# Editing a minibinder against Sulfolobaceae ubiquitin

The site on ubiquitin from Sulfolobaceae posed a mixed chemical problem: leucines and isoleucines lay beside charged side chains and exposed backbone. A binder had to cover the oily surface while finding partners for any polar groups it shielded from water. Nothing was tested at the bench, and all structures and effects on binding were model predictions.

Target sequence: MPKVILKGPLISQFNFREIYVNDRELLRVLVKIDSKKHLILNESNQLKSGILILINGKDWRLYRNQLLNDNDIIEIIPINHGG

Starting binder, 76 residues: GPDIQIPLPRRNADGSRLNILLFDDGDPYLIIYPAGSPDPADATAEKLTPAEAERYVREYASPAQRERYEAWLRRQ

This is the structural model for those sequences.
């Protein structure tokens, strides 16, 4: 199962740091984690502004049309504008 | 948000801006803002190795930012 790692304030907002998710599509993984809380995804299931996703240390957009593998690491990174 | 940010003062040749992001769990990231857009929705990221993060900090960080980076290293 792909592993999801939360960064920054997401850890306390979800009350976990890491979780394995039984899915092969990134959006379905994010929907399962976010669970309608709208901390990661908006009401239209699009990434909220200031949320970045890495798959194996690379931006998720490089893997847009590929299924996730069991050894994939997904990092969810909250950023603020100009920090 | 992130624990420590180090906005690099120099832009890439294409005009993009770089920011180093350090979290308490020891992972450094490079955040890349495209030219002309400070919007987080347009940003991309990549994970840095420790050597890459140290090189960026050594080359571009102010003395105050370097002190924050070294304090972060001691907490790892």
């Amino acid at each position: 199962m792909p592993k999801v790692i939360l960064k920054g304030p997401l850890i306390s907002q979800f009350n976990f740091r890491e979780i394995y998710v039984n899915d092969r599509e990134l959006l379905r993984v994010l929907v399962k984690i976010d669970s309608k809380k709208h901390l990661i995804l908006n009401e239209s299931n699009q990434l909220k502004s200031g949320i970045l996703i890495l798959i194996n240390g690379k931006d998720w957009r490089l893997y847009r049309n590929q299924l996730l593998n069991d050894n994939d690491i997904i990092e969810i990174i909250p950023i603020n504008h100009g920090g | 948000g992130p624990d420590i940010q180090i906005p690099l003062p120099r832009r890439n040749a294409d005009g993009s801006r770089l920011n180093i992001l350090l979290f308490d769990d020891g992972d450094p990231y490079l955040i890349i803002y495209p030219a002309g857009s400070p919007d987080p929705a347009d940003a991309t990221a990549e994970k840095l190795t420790p050597a890459e993060a140290e090189r960026y900090v050594r080359e571009y960080a102010s003395p105050a930012q370097r002190e924050r980076y070294e304090a972060w290293l001691r907490r790892q």

At the start, binder strand residues F23, Y29, I31 and A45 lay across a patch formed by target L52, L54, I77 and I79. Around it, binder D25 formed salt bridges with target K7 and R17, binder D27 with target K7, and binder K47 with target E75. Each mutant was made from, and compared with, the working design, meaning the best one so far. All edits were to the binder.

## G1I and A43H

Basically, G1I with A43H pushed predicted binding downward. Loop residue A43 had rested on target L52, and histidine traded that contact for a backbone hydrogen bond to target R61. Position 1 lost a faint contact with target G8. Reduced nonpolar packing was a plausible cause, though neither edit was tested alone.

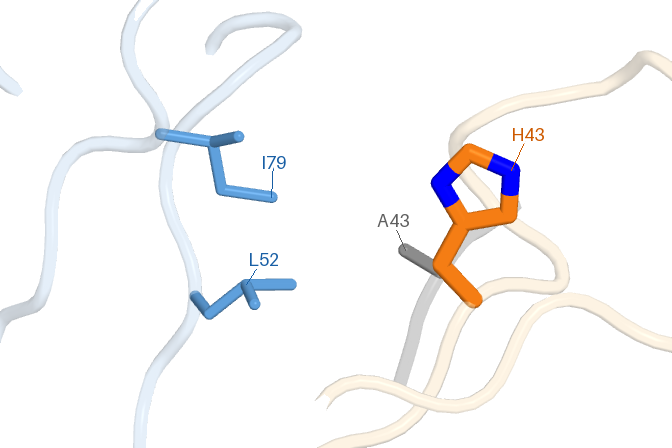
A43H is shown near target L52 and I79, with the old side chain gray, the new one orange and target residues blue. Each close-up shows one of several predicted models, with close polar atoms joined by dashes; the text goes by what most predictions agree on, which may be fewer bonds.

## P40A and A45V

When P40A and A45V were introduced, the computed verdict for binding was impairment. Valine kept alanine's contact with target L52, reached target L54 and paired backbones with target D59. These gains did not explain the result. Extra bulk at 45, or loss of the loop-stiffening proline, may have outweighed them.

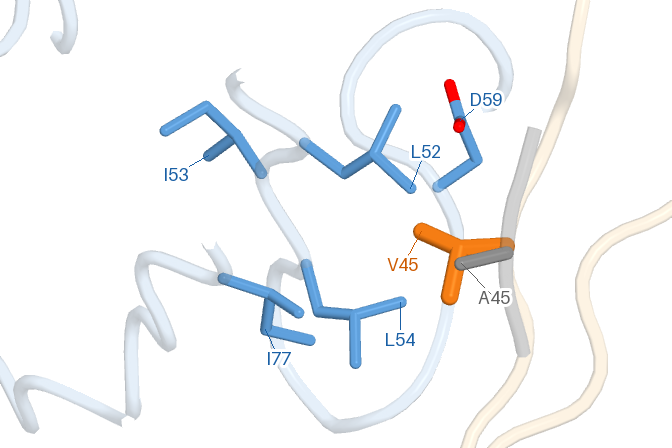
A45V is shown with target L52, I53, L54, D59 and I77.

## G1Y and K47L

In the G1Y and K47L mutant, the modelled interaction was greatly weakened, and the binder could not be placed reliably. K47, on the fourth strand, had paired its backbone with target G57 and its charge with target E75. Leucine could offer no salt bridge, a likelier cause than the change at the peripheral first residue.

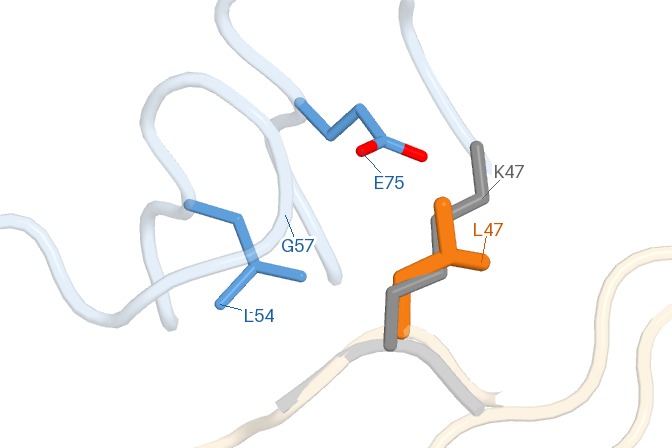
K47L is shown with target L54, G57 and E75.

## Y29S

Y29S pushed predicted binding sharply downward, leaving no dependable bound structure. From the third strand, tyrosine had packed against target K7, L54, E75 and I77 while hydrogen bonding to the two charged members of that group. Serine retained a hydroxyl but presumably lacked the reach and surface to serve both the polar and oily parts of the site.

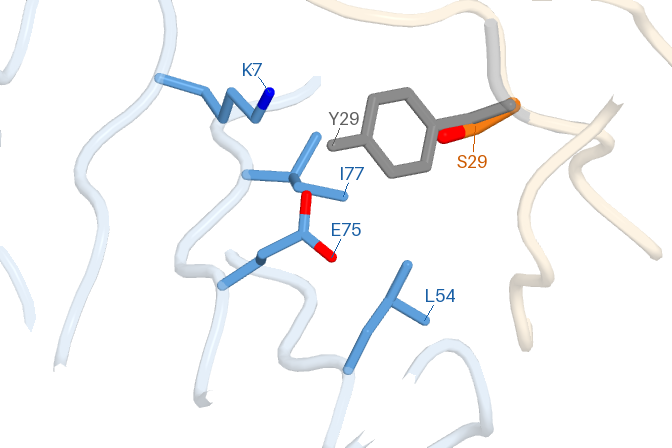
Y29S is shown with target K7, L54, E75 and I77.

## Y33T and A45K

With Y33T and A45K introduced, the predicted verdict was severe impairment, and the binding orientation became uncertain. Y33 had only grazed target I79, whereas A45 had sat against target L52 and made a backbone hydrogen bond to target D59. A long, charged lysine probably fitted that spot poorly, although Y33T could have contributed.

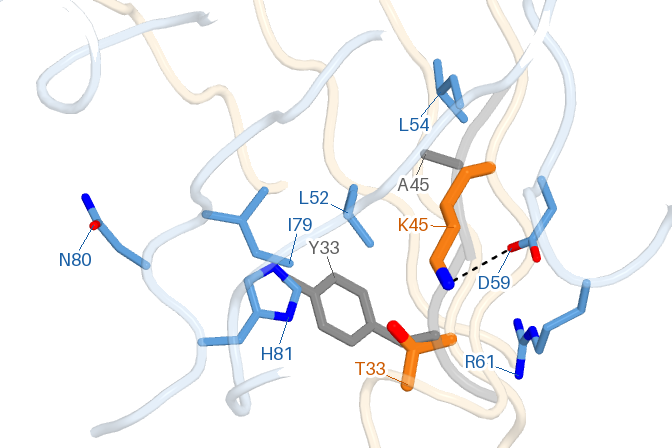
A45K and Y33T are shown with target residues including L52, L54, D59 and I79.

## P38T and T44E

In the P38T and T44E mutant, the computed interaction was roughly preserved. Position 38 made no lasting target contact, and glutamate at 44 lay against target D59 as threonine had. The neighbouring acids brought no evident net penalty, but the edits were not kept.

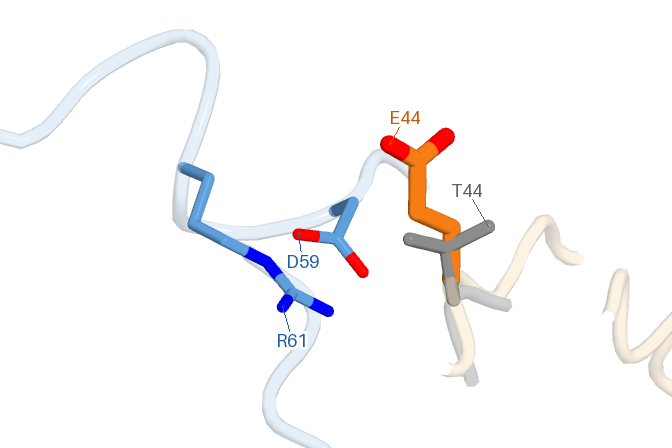
T44E is shown with target D59 and R61.

## Y29L and Y33S

Together, Y29L and Y33S drove expected binding far downward, and no trustworthy arrangement emerged. Leucine was hydrophobic but could not replace the hydrogen bonds from Y29 to target K7 and E75. Given the Y29S result, position 29 was a stronger suspect than position 33.

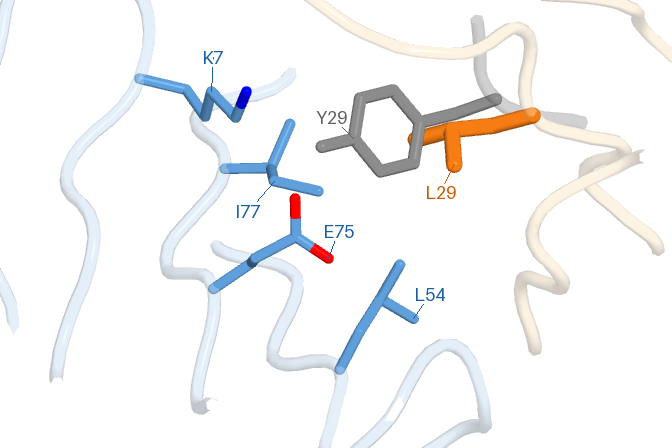
Y29L is shown with target K7, L54, E75 and I77.

## A43F and A45L

When A43F and A45L were introduced, the modelled verdict was heavy impairment. Leucine at 45 reached target L52, L54 and I77, but binder positions 31 and 43 both lost their packing against target L52, with F43 making a backbone hydrogen bond to target R61 instead. The larger side chains may have propped the surfaces apart.

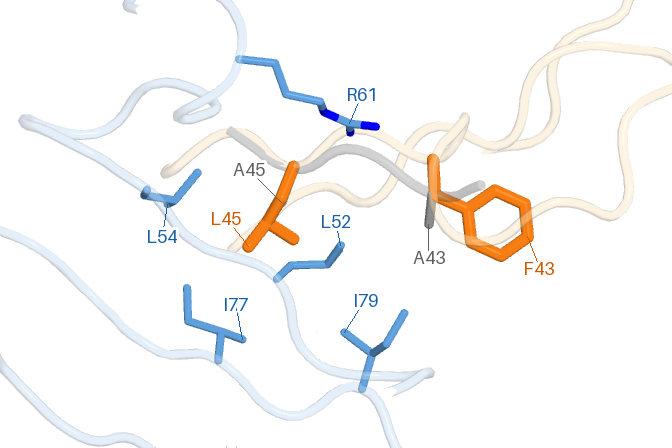
A45L and A43F are shown with target L52, L54, R61, I77 and I79.

## P28A and P38D

In the P28A and P38D mutant, the predicted interaction was strengthened, and both edits entered the working design. Contacts did not explain this: neither position steadily touched the target, and binder D25 stopped packing against target K7. Because proline lacks a backbone NH, replacing it at 28 may have steadied the third strand, though either edit could have been responsible.

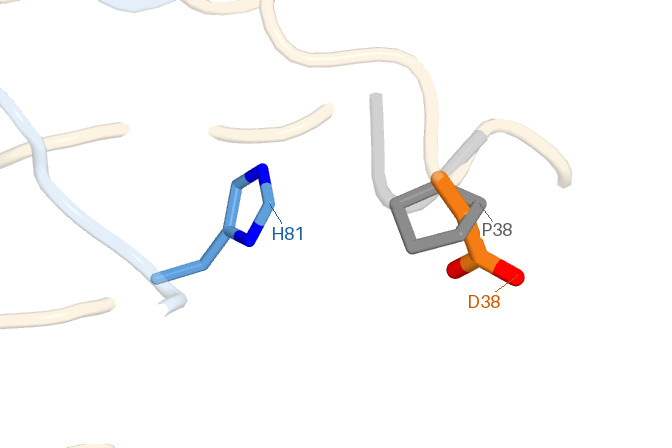
P38D is shown with target H81.

## D3A and E46Q

Basically, D3A with E46Q moved computed binding nowhere, and neither was retained. Position 3 had no persistent target contact before or after, while position 46 only brushed target L54 and G57. Neither negative charge appeared important in this design.

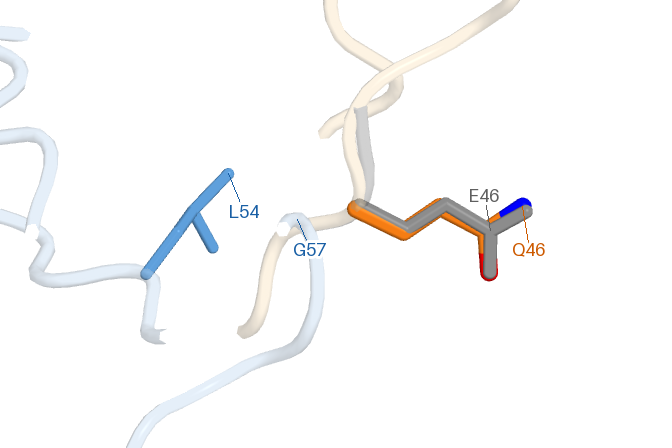
E46Q is shown with target L54 and G57.

## Y29L and K47R

With Y29L and K47R in place, the predicted verdict was severe impairment. Leucine kept only the contact with target I77. Arginine preserved the salt bridge to target E75, but lost the backbone bond to target G57 and brought its positive charge near target K7. Binder F23 also came away from target K7 and G8, suggesting disruption beyond the edited positions.

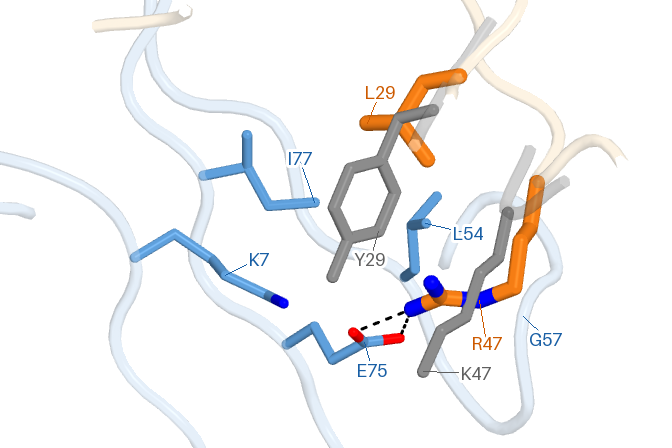
Y29L and K47R are shown with target K7, L54, G57, E75 and I77.

## A45G

In the A45G mutant, the modelled interaction was strengthened, and the edit was carried forward. In the working design, alanine had touched target L52 and L54 and paired its backbone with target D59. Glycine kept the hydrogen bonds but gave up the packing, and binder I31 also left target L52. Close backbone approach may have mattered more than side-chain burial here, consistent with the setbacks in mutants carrying valine, leucine or lysine.

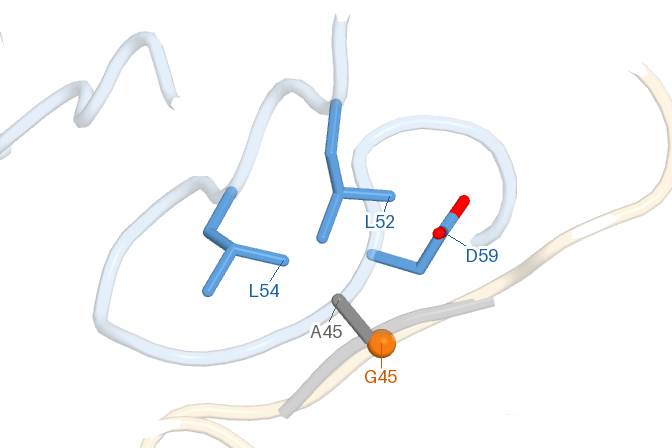
A45G is shown with target L52, L54 and D59.

## F23W and K47I

F23W with K47I pushed predicted binding steeply downward. Tryptophan kept phenylalanine's contacts and added target P78. Isoleucine held the backbone bond to target G57 but lost both the packing and the salt bridge with target E75. That loss was a plausible cause, although crowding by tryptophan could not be excluded.

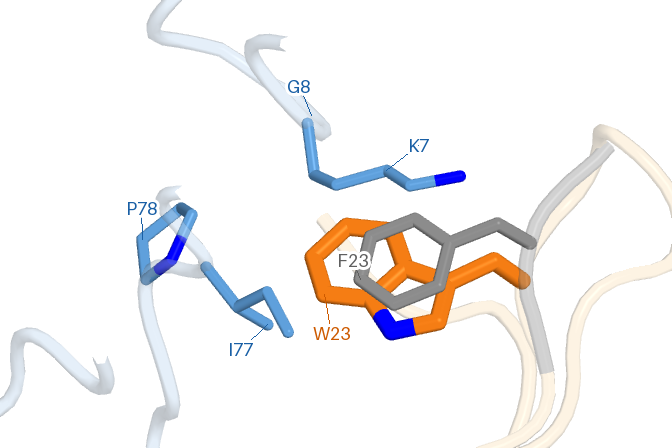
F23W is shown with target K7, G8, I77 and P78.

## Q5N

When Q5N was introduced, the computed verdict was essentially no change, and the edit was not kept. Glutamine, on the first strand, had skimmed target N80, H81 and G82. Asparagine packed against the histidine and hydrogen bonded to it, but a bond to the target's tail may have gained little over bonds to water.

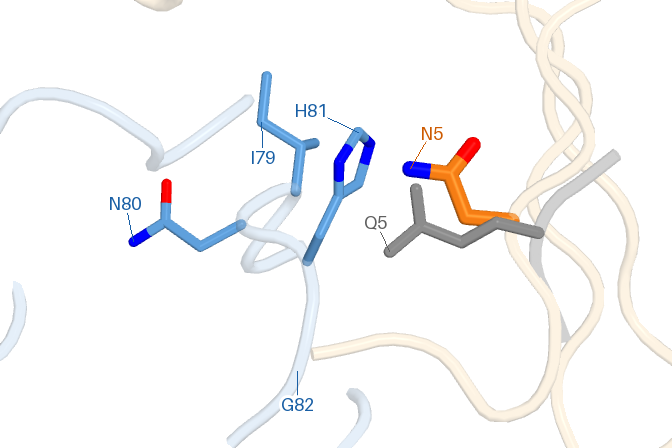
Q5N is shown with target I79, N80, H81 and G82.

## Y29N and G45K

In the Y29N and G45K mutant, the predicted interaction was greatly weakened, with no reliable placement of the binder. Asparagine removed the ring that had covered target L54 and I77, while lysine added bulk where the backbone had met target D59. Either change might have been enough.

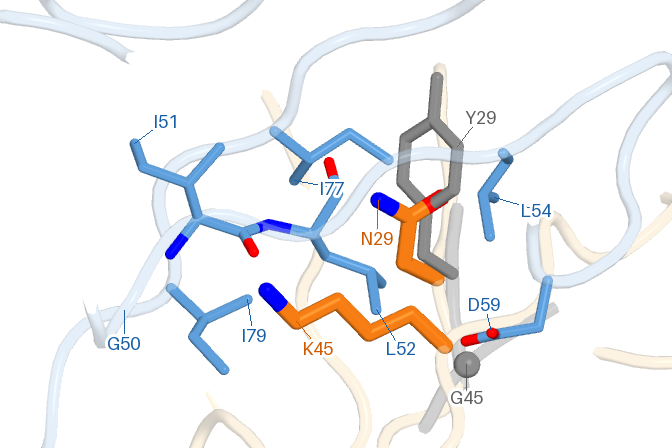
Y29N and G45K are laid onto the earlier design's pose, near target L52, L54, D59, I77 and I79.

## F23D and Y33H

Basically, F23D with Y33H left expected binding where it was, and the working design stayed unchanged. Aspartate exchanged packing against target K7, G8 and I77 for a salt bridge to that lysine, while position 33 lost its light contact with target I79. Binder L21 and Y29 lost some packing, and binder A41 gained a backbone hydrogen bond to target S49. The polar gains may have offset the losses.

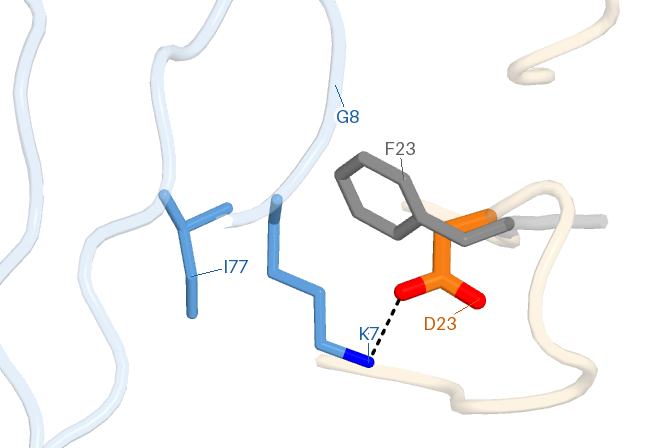
F23D is shown with target K7, G8 and I77.

## N12A and N19V

Once N12A and N19V were introduced, the predicted verdict was improvement, and both were kept. Neither position made steady target contact. Elsewhere, binder Q5 gained a hydrogen bond to the backbone of target I79, binder L21 stopped packing on that residue, and binder Y29 lost its hydrogen bond to target K7. The benefit was probably indirect, perhaps because valine suited the second strand, but the edits were not separated.

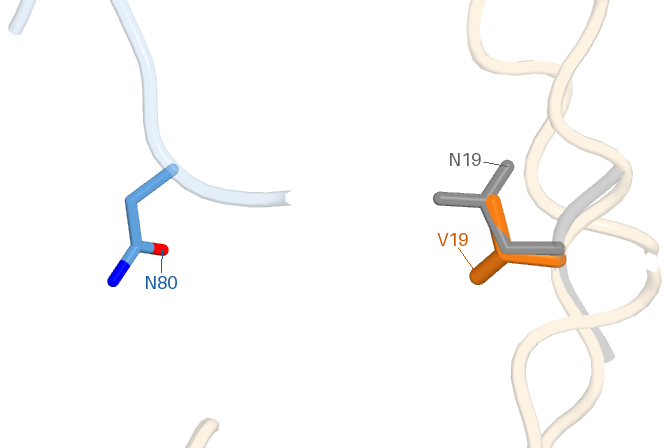
N19V is shown with target N80.

## The final design and what the target favored

The best design combined N12A, N19V, P28A, P38D and A45G, and its predicted binding was far better than that of the starting binder.

Final sequence: GPDIQIPLPRRAADGSRLVILLFDDGDAYLIIYPAGSDDPADATGEKLTPAEAERYVREYASPAQRERYEAWLRRQ

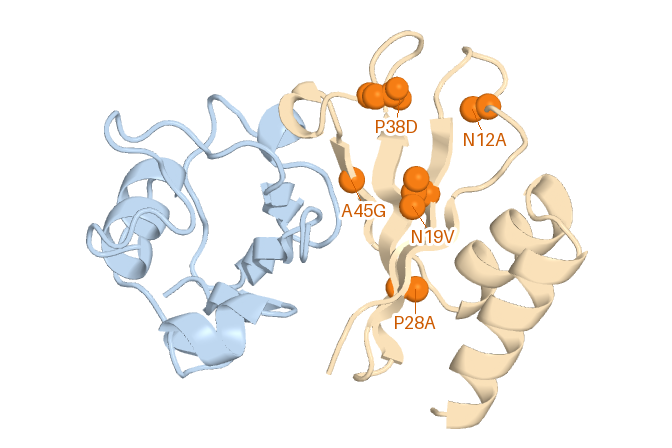
The final complex is shown with the target pale blue, the binder pale orange and side chains that differ from the start as orange spheres.

The predictions favored tyrosine at binder position 29, covering target L54 and I77 while hydrogen bonding to target E75. Along the fourth strand they favored glycine at 45, pairing backbones with target D59, and lysine at 47, engaging target G57 and E75, although K47 was never edited alone. Binder D25 and D27 complemented target K7, and binder I31 covered target I79, but none of the three was varied. Position 23 appeared to accept either phenylalanine packing on target K7 or aspartate pairing with it.

Mutants that replaced Y29 or K47, or enlarged position 43 or 45, all fared worse in the predictions, even when they added contacts. Four of the five retained edits lay at positions without steady target contact. The predictions thus favored preserving the central tyrosine and lysine, leaving room for the backbones to meet, and seeking further gains in the binder's supporting strands and loops.